Designing a minibinder for thymidylate kinase

The target is thymidylate kinase from Verrucomicrobiota: MRGSLITFEGGEGAGKSTQIGRLCERLIAEGKLSESDVVRVREPGGTSMGEGIRELLKRRDATISSEAEALLFAACRAQLVAEVIMPALKSGKVVVCDRFADSTVAYQQGGRGLPRESVHAVNELACQGITPRLTFLLDLPPEVGLARASTRDGGSPDRLEALDLAFHQRVREAYQLLAAAEPTRFLVLNAALSTDALAESIWHEVTRRFS

The starting binder is a 77-residue miniprotein: MTKEERYELAEKFLKQVRQVRESIDKDDIKKFVKEIEKLLRKVKDPEQLEFLKMIAVQQLDIYYGENSEMEERLRSV

A model of the two together, with the target as the first chain:
């Protein structure tokens, strides 16, 4: 598992942050890794530049074209890869990332309708040859996930959370296609299951892949 | 296969799987597996067949949860 990138994907409110926390704790407690061997990051964000871009992307009052949106996410990703992910992987660490290149395919290609070739080129530049070893897709109906996100965030949705249900349904469908196209890289999980059940399934898959 | 070829094949197969799902009683796992077996038997290229079998098992697990017997039927095509 050293030198591996593990990513978590899914719509809003799917429980990615909770499951990442559980996995990182268990990697240290049971996986024979130190705290310094496990790097937890998120997108957009994870660097000084990326946190600034995250603020721009989340503002409800911002007018951002679909193309600019994809490029802003890609800029965050490119910086995160160069500054944090690639050095961590090269030093033999496990990186656990809350969203990665698949998010731009799901949201900007699937949700916004940007051309596949354009999104591919943007991701190729941003990822700099980094590919996740394993991706957990936390699959949840968007009406359920948006309700969970609203409750957790105090009822103040960000710019993408505020988009209509049809957008989020296209995002879900795009994730499902990604997982089908790469069935050895993805594990699709029913995010309506309990926190404990999901955590056990995730741990089982990590140990199966890396034992 | 290239990544693009996998994407195109997966997209086509997923549409077929959805059509099967919509044409049957949604609780009828055995009918689902039987109809997916028919789709898989039409695939002549061994590499494509092995790829589509993995998608079929993935879709079975998504719709019906883990079922070792039915998964093995799909893997055995």
């Amino acid at each position: 598992m050293r030198g591996s990138l593990i990513t978590f994907e899914g719509g809003e409110g799917a429980g990615k942050s909770t499951q990442i926390g559980r996995l990182c704790e268990r990697l240290i407690a049971e996986g024979k890794l130190s705290e310094s061997d496990v790097v937890r990051v998120r997108e957009p964000g994870g660097t000084s530049m990326g946190e600034g871009i995250r603020e721009l992307l989340k503002r409800r009052d911002a007018t951002i074209s679909s193309e600019a949106e994809a490029l802003l996410f890609a800029a965050c990703r490119a910086q995160l890869v160069a500054e944090v992910i690639m050095p961590a992987l090269k030093s033999g660490k496990v990186v656990v990332c809350d969203r990665f290149a698949d998010s731009t395919v799901a949201y900007q290609q699937g949700g916004r309708g940007l051309p596949r070739e354009s999104v591919h080129a943007v991701n190729e530049l941003a990822c700099q040859g980094i590919t996740p070893r394993l991706t957990f897709l936390l699959d949840l109906p968007p009406e359920v996930g948006l309700a969970r996100a609203s409750t957790r965030d105090g009822g103040s949705p960000d710019r993408l959370e505020a988009l209509d249900l049809a957008f989020h349904q296209r995002v879900r469908e795009a994730y499902q296609l990604l997982a089908a196209a790469e069935p050895t890289r993805f594990l699709v999980l029913n995010a309506a299951l309990s926190t404990d059940a999901l955590a056990e399934s995730i741990w089982h898959e990590v140990t199966r892949r890396f034992s | 296969m290239t990544k693009e070829e996998r994407y195109e094949l997966a997209e086509k197969f997923l549409k077929q799987v959805r059509q099967v799902r919509e044409s049957i009683d949604k609780d009828d796992i055995k009918k689902f597996v039987k109809e997916i077996e028919k789709l898989l038997r039409k695939v002549k290229d061994p590499e494509q067949l092995e790829f589509l079998k993995m998608i079929a098992v993935q879709q079975l697990d998504i719709y019906y949860g883990e079922n070792s017997e039915m998964e093995e039927r799909l893997r055995s095509v």

Every structure here is computed, and every verdict on binding is a prediction from a modeled interface, not a measurement.

1. The first candidate changes the binder's Arg21→Leu, and the predicted verdict is a gain. Neither side chain at this helix 1 position makes steady contact with the target, so any benefit is probably indirect. Elsewhere, binder Arg18 forms a salt bridge with target Glu173, while binder Ala10 loses touch with target Ala181 and binder Gln58 gives up its hydrogen bond to the backbone of target Ala179. This candidate becomes the current lead.

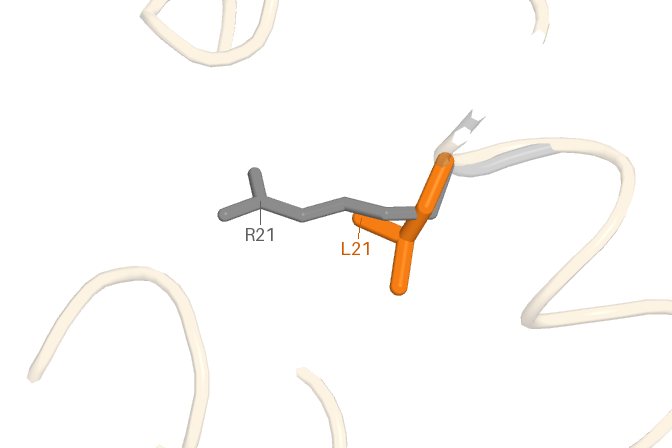
Arg21→Leu, with the old binder laid onto the new pose, the old side chain in gray and the new in orange; target residues, blue in these close-ups, are too distant to be drawn here. Each close-up shows one of several predicted models, with close polar atoms joined by dashes; the text counts only contacts that most of the models share.

2. With Tyr7→Phe, predicted engagement of the target wanes. The new ring on helix 1 still rests against target Arg116, Leu177 and Ala181, but it lacks the hydroxyl that hydrogen-bonds to target Gln109. Losing that polar group may be the cost, and Tyr7 stays.

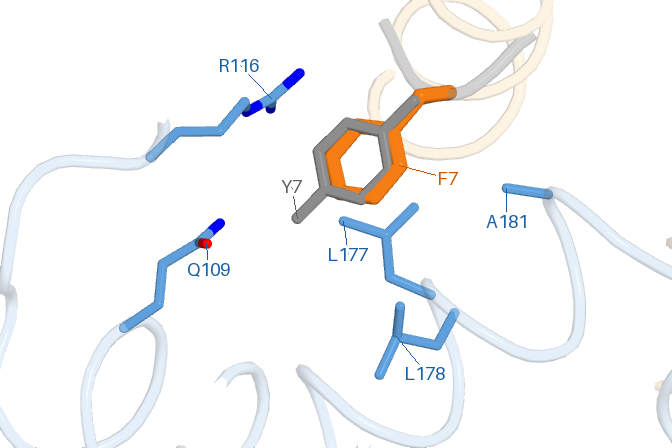
Tyr7→Phe, with target Gln109, Arg116, Leu177, Leu178 and Ala181.

3. Modeling suggests that Ala10→Pro costs the binder a great deal of affinity. Ala10 sits in helix 1 against target Ala180, and with proline there the model cannot place the binder reliably. Proline is bulkier and lacks the backbone NH that a helix needs, so it could both crowd and distort this spot.

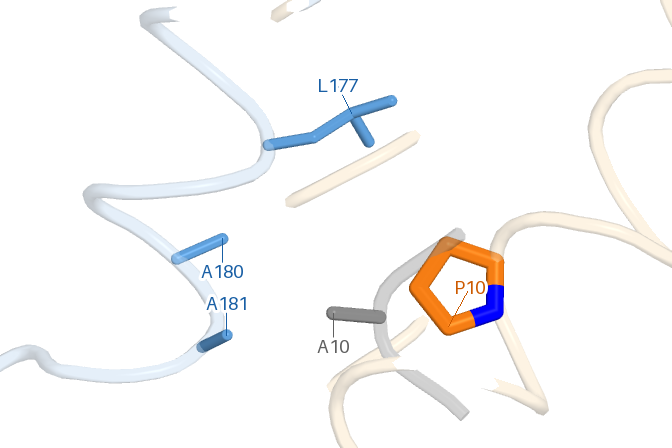
Ala10→Pro, with target Leu177, Ala180 and Ala181.

4. The candidate with Arg18→Asn and Phe51→Trp is predicted to engage the target less strongly than the current lead. Asn18 gives up the salt bridge to target Glu173, while Trp51, on helix 3, meets target Pro183 just as phenylalanine does. Binder Ala10 regains target Ala181, and binder Gln58 hydrogen-bonds to the backbone of target Ala179 and Ala180. This candidate alone cannot show which change is responsible, and neither is kept.

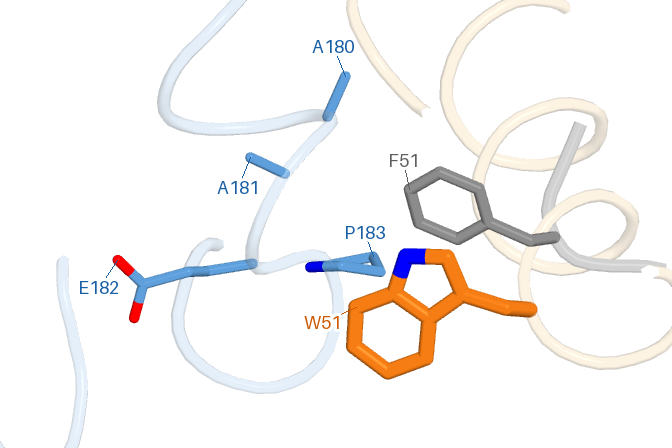
Phe51→Trp, with target Ala180, Ala181, Glu182 and Pro183.

5. Next come Ala10→Phe and Ile55→Tyr, and the predicted verdict is a large loss. In the current lead, these two residues close in on target Ala180 from helices 1 and 3. With both made aromatic, no dependable pose emerges. The rings plausibly overfill a snug space, though either one might be enough.

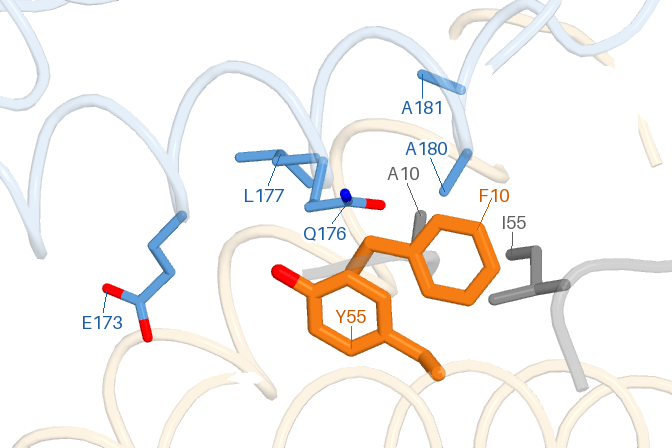
Ala10→Phe and Ile55→Tyr, with target Glu173, Gln176, Leu177, Ala180 and Ala181.

6. With Tyr7→Phe and Ile62→Met together, modeled engagement weakens. Phe7 lies against target Leu177, Leu178 and Ala181, without tyrosine's links to Gln109 and Arg116. On helix 3, Met62 keeps isoleucine's contacts with target Gln176 and Val188 and also reaches Asp139. Binder Gln58 recovers its bond to target Ala179, but binder Arg18 leaves target Glu173. Since Phe7 is unfavorable alone, this says little about methionine, and both changes are dropped.

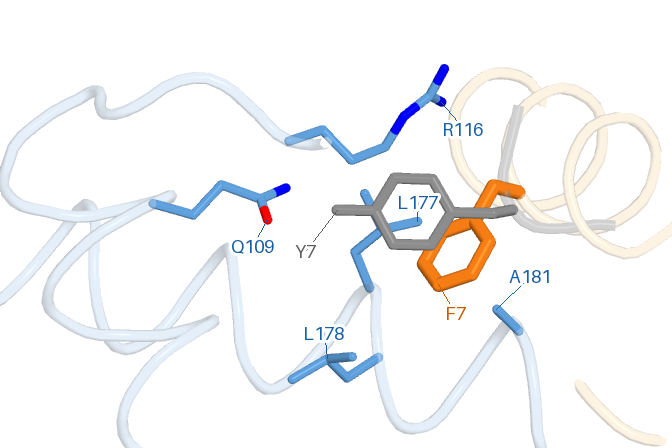
Tyr7→Phe, with target Gln109, Arg116, Leu177, Leu178 and Ala181.

7. Modeling suggests that, upon Glu4→Asp, the binder retains about the same affinity. Both acids form a salt bridge from the start of helix 1 to target Arg116, whose long, flexible side chain can presumably accommodate a shorter partner. The current lead stands.

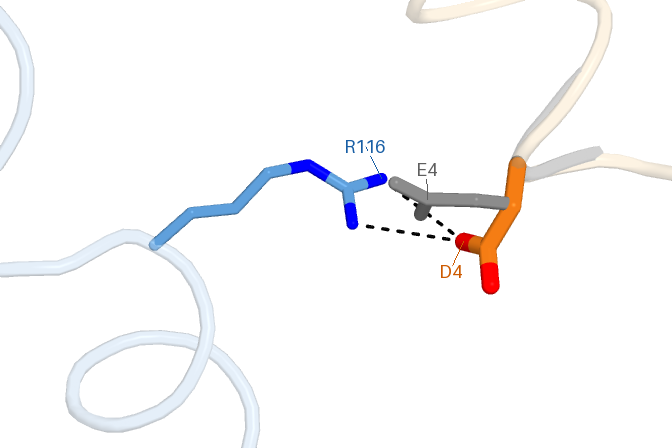
Glu4→Asp, with target Arg116.

8. The Arg18→Met variant is expected to engage the target about as strongly as the current lead. Uncharged methionine loses the salt bridge to target Glu173, and binder Tyr7 also loses its bond to target Gln109. Meanwhile, binder Ala10, Met54 and Gln58 pick up contacts with target Ala181, Thr184 and the Ala179 backbone, respectively. Either the trade is even or the lost interactions are worth little. Arg18 stays.

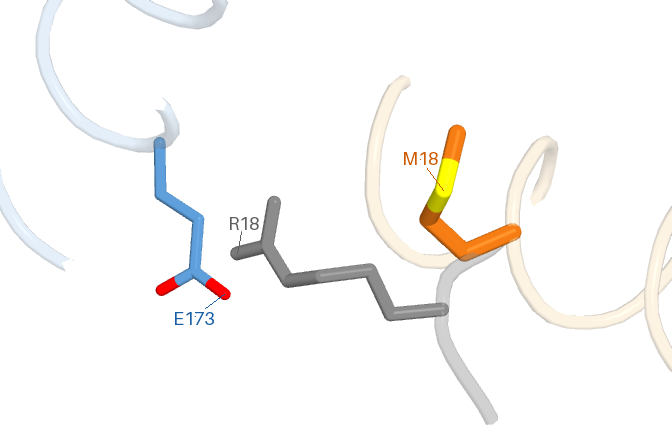
Arg18→Met, with target Glu173.

9. For Thr2→Ser, the predicted verdict is neutral. This position lies in the loop at the binder's N-terminus, and neither residue has a lasting contact with the target. Removing a methyl group here appears to matter little, and the change is not kept.

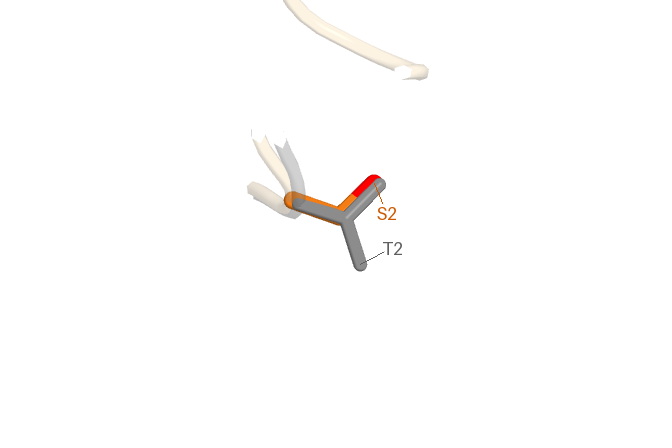
Thr2→Ser, with no target residue close enough to be drawn.

10. With Arg18→Asn alone, predicted engagement persists essentially unchanged, and the current lead stands. The salt bridge to target Glu173 disappears again, while binder Ala10 regains target Ala181 and binder Gln58 its bond to target Ala179. The bridge therefore looks dispensable. This also points to Trp51 as the likely problem in candidate 4, perhaps because its larger ring fits less well beside target Pro183.

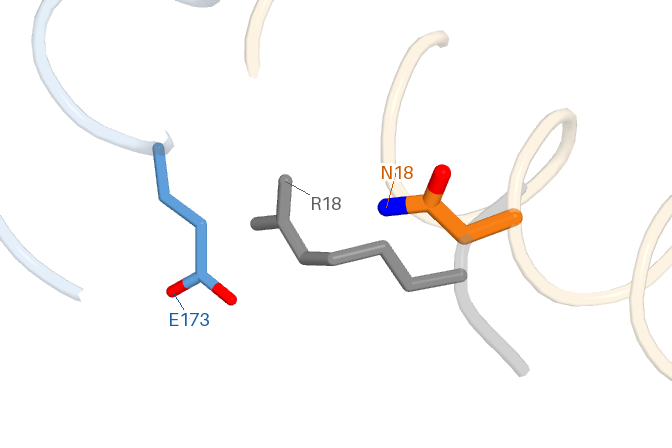
Arg18→Asn, with target Glu173.

11. Modeling suggests that, upon Asp61→Arg, the binder gains affinity. Neither residue at this helix 3 position holds a steady contact with the target, so the contacts offer no direct explanation. Reversing the charge may subtly alter how the binder sits: its Ala10 and Gln58 regain target Ala181 and the Ala179 backbone, while its Arg18 lies less closely against target Glu173. Binder Tyr7 loses its bond to target Gln109, so that bond may not be the whole reason tyrosine outperforms phenylalanine. This candidate, carrying Leu21 and Arg61, becomes the current lead.

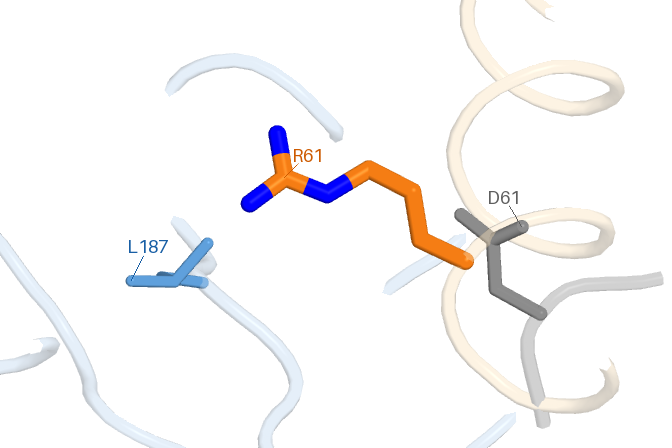
Asp61→Arg, with target Leu187.

12. The candidate with Arg6→Tyr and Ala10→Val is predicted to engage the target far less strongly than the current lead. Arg6, on helix 1, only grazes target Ala181, whereas Ala10 nestles against both Ala180 and Ala181. After the changes, the model finds no trustworthy arrangement of the pair. Branched valine may already be too big for position 10, although Tyr6 could contribute.

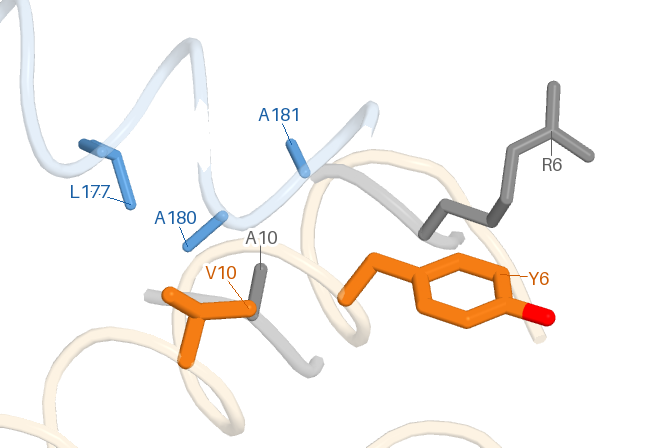
Ala10→Val and Arg6→Tyr, with target Leu177, Ala180 and Ala181.

13. For Arg6→His with Ala10→Phe, the predicted verdict is a large loss. The binder again has no reliable pose, leaving nothing definite in place of its contacts with target Ala180 and Ala181. The effect of His6 cannot be separated out, but every candidate that enlarges Ala10 fares this way. The simplest reading is that the two helices come too close here for more than a methyl group.

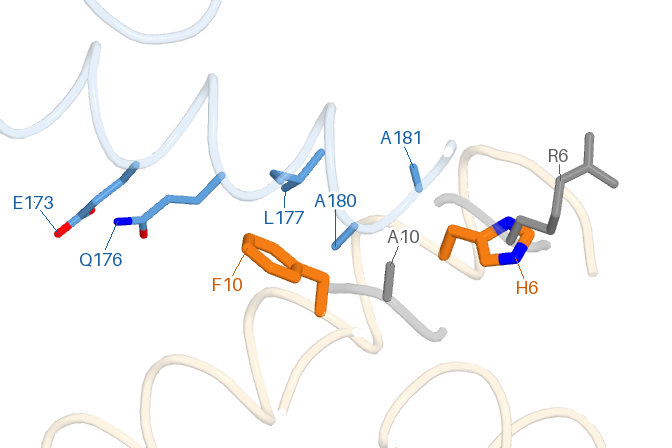
Ala10→Phe and Arg6→His, with target Glu173, Gln176, Leu177, Ala180 and Ala181.

14. With Glu4→Trp and Tyr63→Leu, predicted engagement intensifies. In the current lead, Glu4 only brushes target Arg116, but Trp4 lies against both Arg116 and His120, and a broad indole ring suits their flat side chains. Binder Glu8 now forms a salt bridge with target Arg116, and binder Lys3 hydrogen-bonds to target His120. Position 63, on helix 3, has no steady contact before or after. Trp4 is the more visible explanation, but neither change is tested alone. Both pass into the current lead.

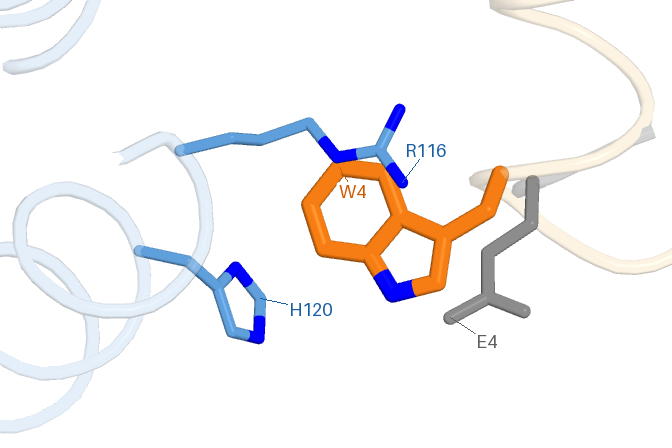
Glu4→Trp, with target Arg116 and His120.

15. Modeling suggests that, upon Leu14→Asn, the binder loses much of its affinity. Leu14, on helix 1, covers target Leu177 and Ala180, while the shorter, polar asparagine hardly reaches Leu177. The pose shifts: binder Lys3 and Trp4 leave target His120, the lysine for a salt bridge with Glu182 and the tryptophan for Val105, and binder Tyr7 slips off target Ala181. Leucine's hydrophobic contact seems to hold the helix in place, and it stays.

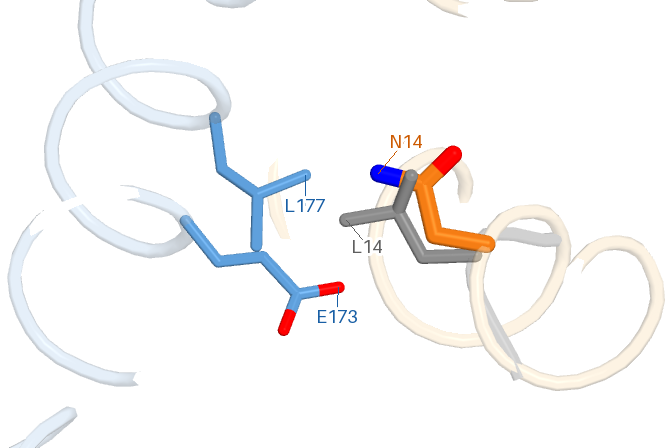
Leu14→Asn, with the old binder laid onto the new pose, and target Glu173 and Leu177.

The best design overall is candidate 14, which combines Arg21→Leu, Asp61→Arg, Glu4→Trp and Tyr63→Leu. It is predicted to bind far better than the starting design, with a confidently modeled interface.

Its sequence is: MTKWERYELAEKFLKQVRQVLESIDKDDIKKFVKEIEKLLRKVKDPEQLEFLKMIAVQQLRILYGENSEMEERLRSV

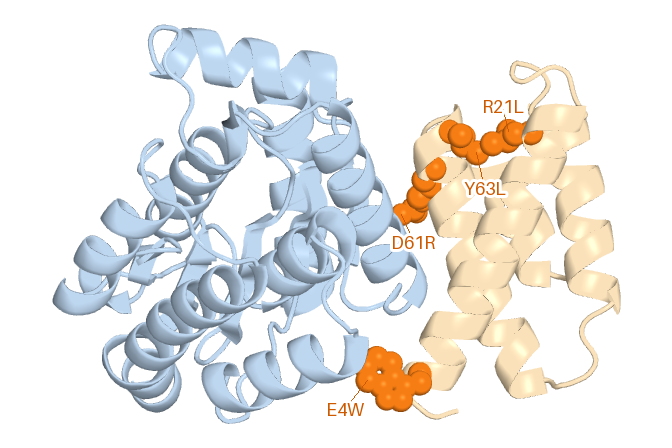
The whole final complex, with the target in pale blue, the binder in pale orange and the side chains that differ from the start as orange spheres.

What does this target want from a binder? The predictions favor a close, largely hydrophobic fit around its helical stretch from Leu177 to Ala181. On binder helix 1, that means tyrosine at position 7, a small alanine at 10 and a hydrophobic leucine at 14, with Glu11 also resting on target Leu177. Helix 3 completes the fit: Phe51 and Met54 meet the target's Pro183–Thr184 loop, Ile55 meets Ala180, Gln58 bonds to the Ala179 backbone, and Ile62 meets Val188. At target Arg116 and His120, the best model has an aromatic Trp4, supported by the polar Lys3 and Glu8.

The predictions also favor Leu21 and Arg61, which lack steady target contacts, and tolerate the substitutions tried at binder positions 2 and 18. They argue against enlarging Ala10, making Leu14 small and polar, removing the hydroxyl of Tyr7 and, less directly, swapping Phe51 for tryptophan.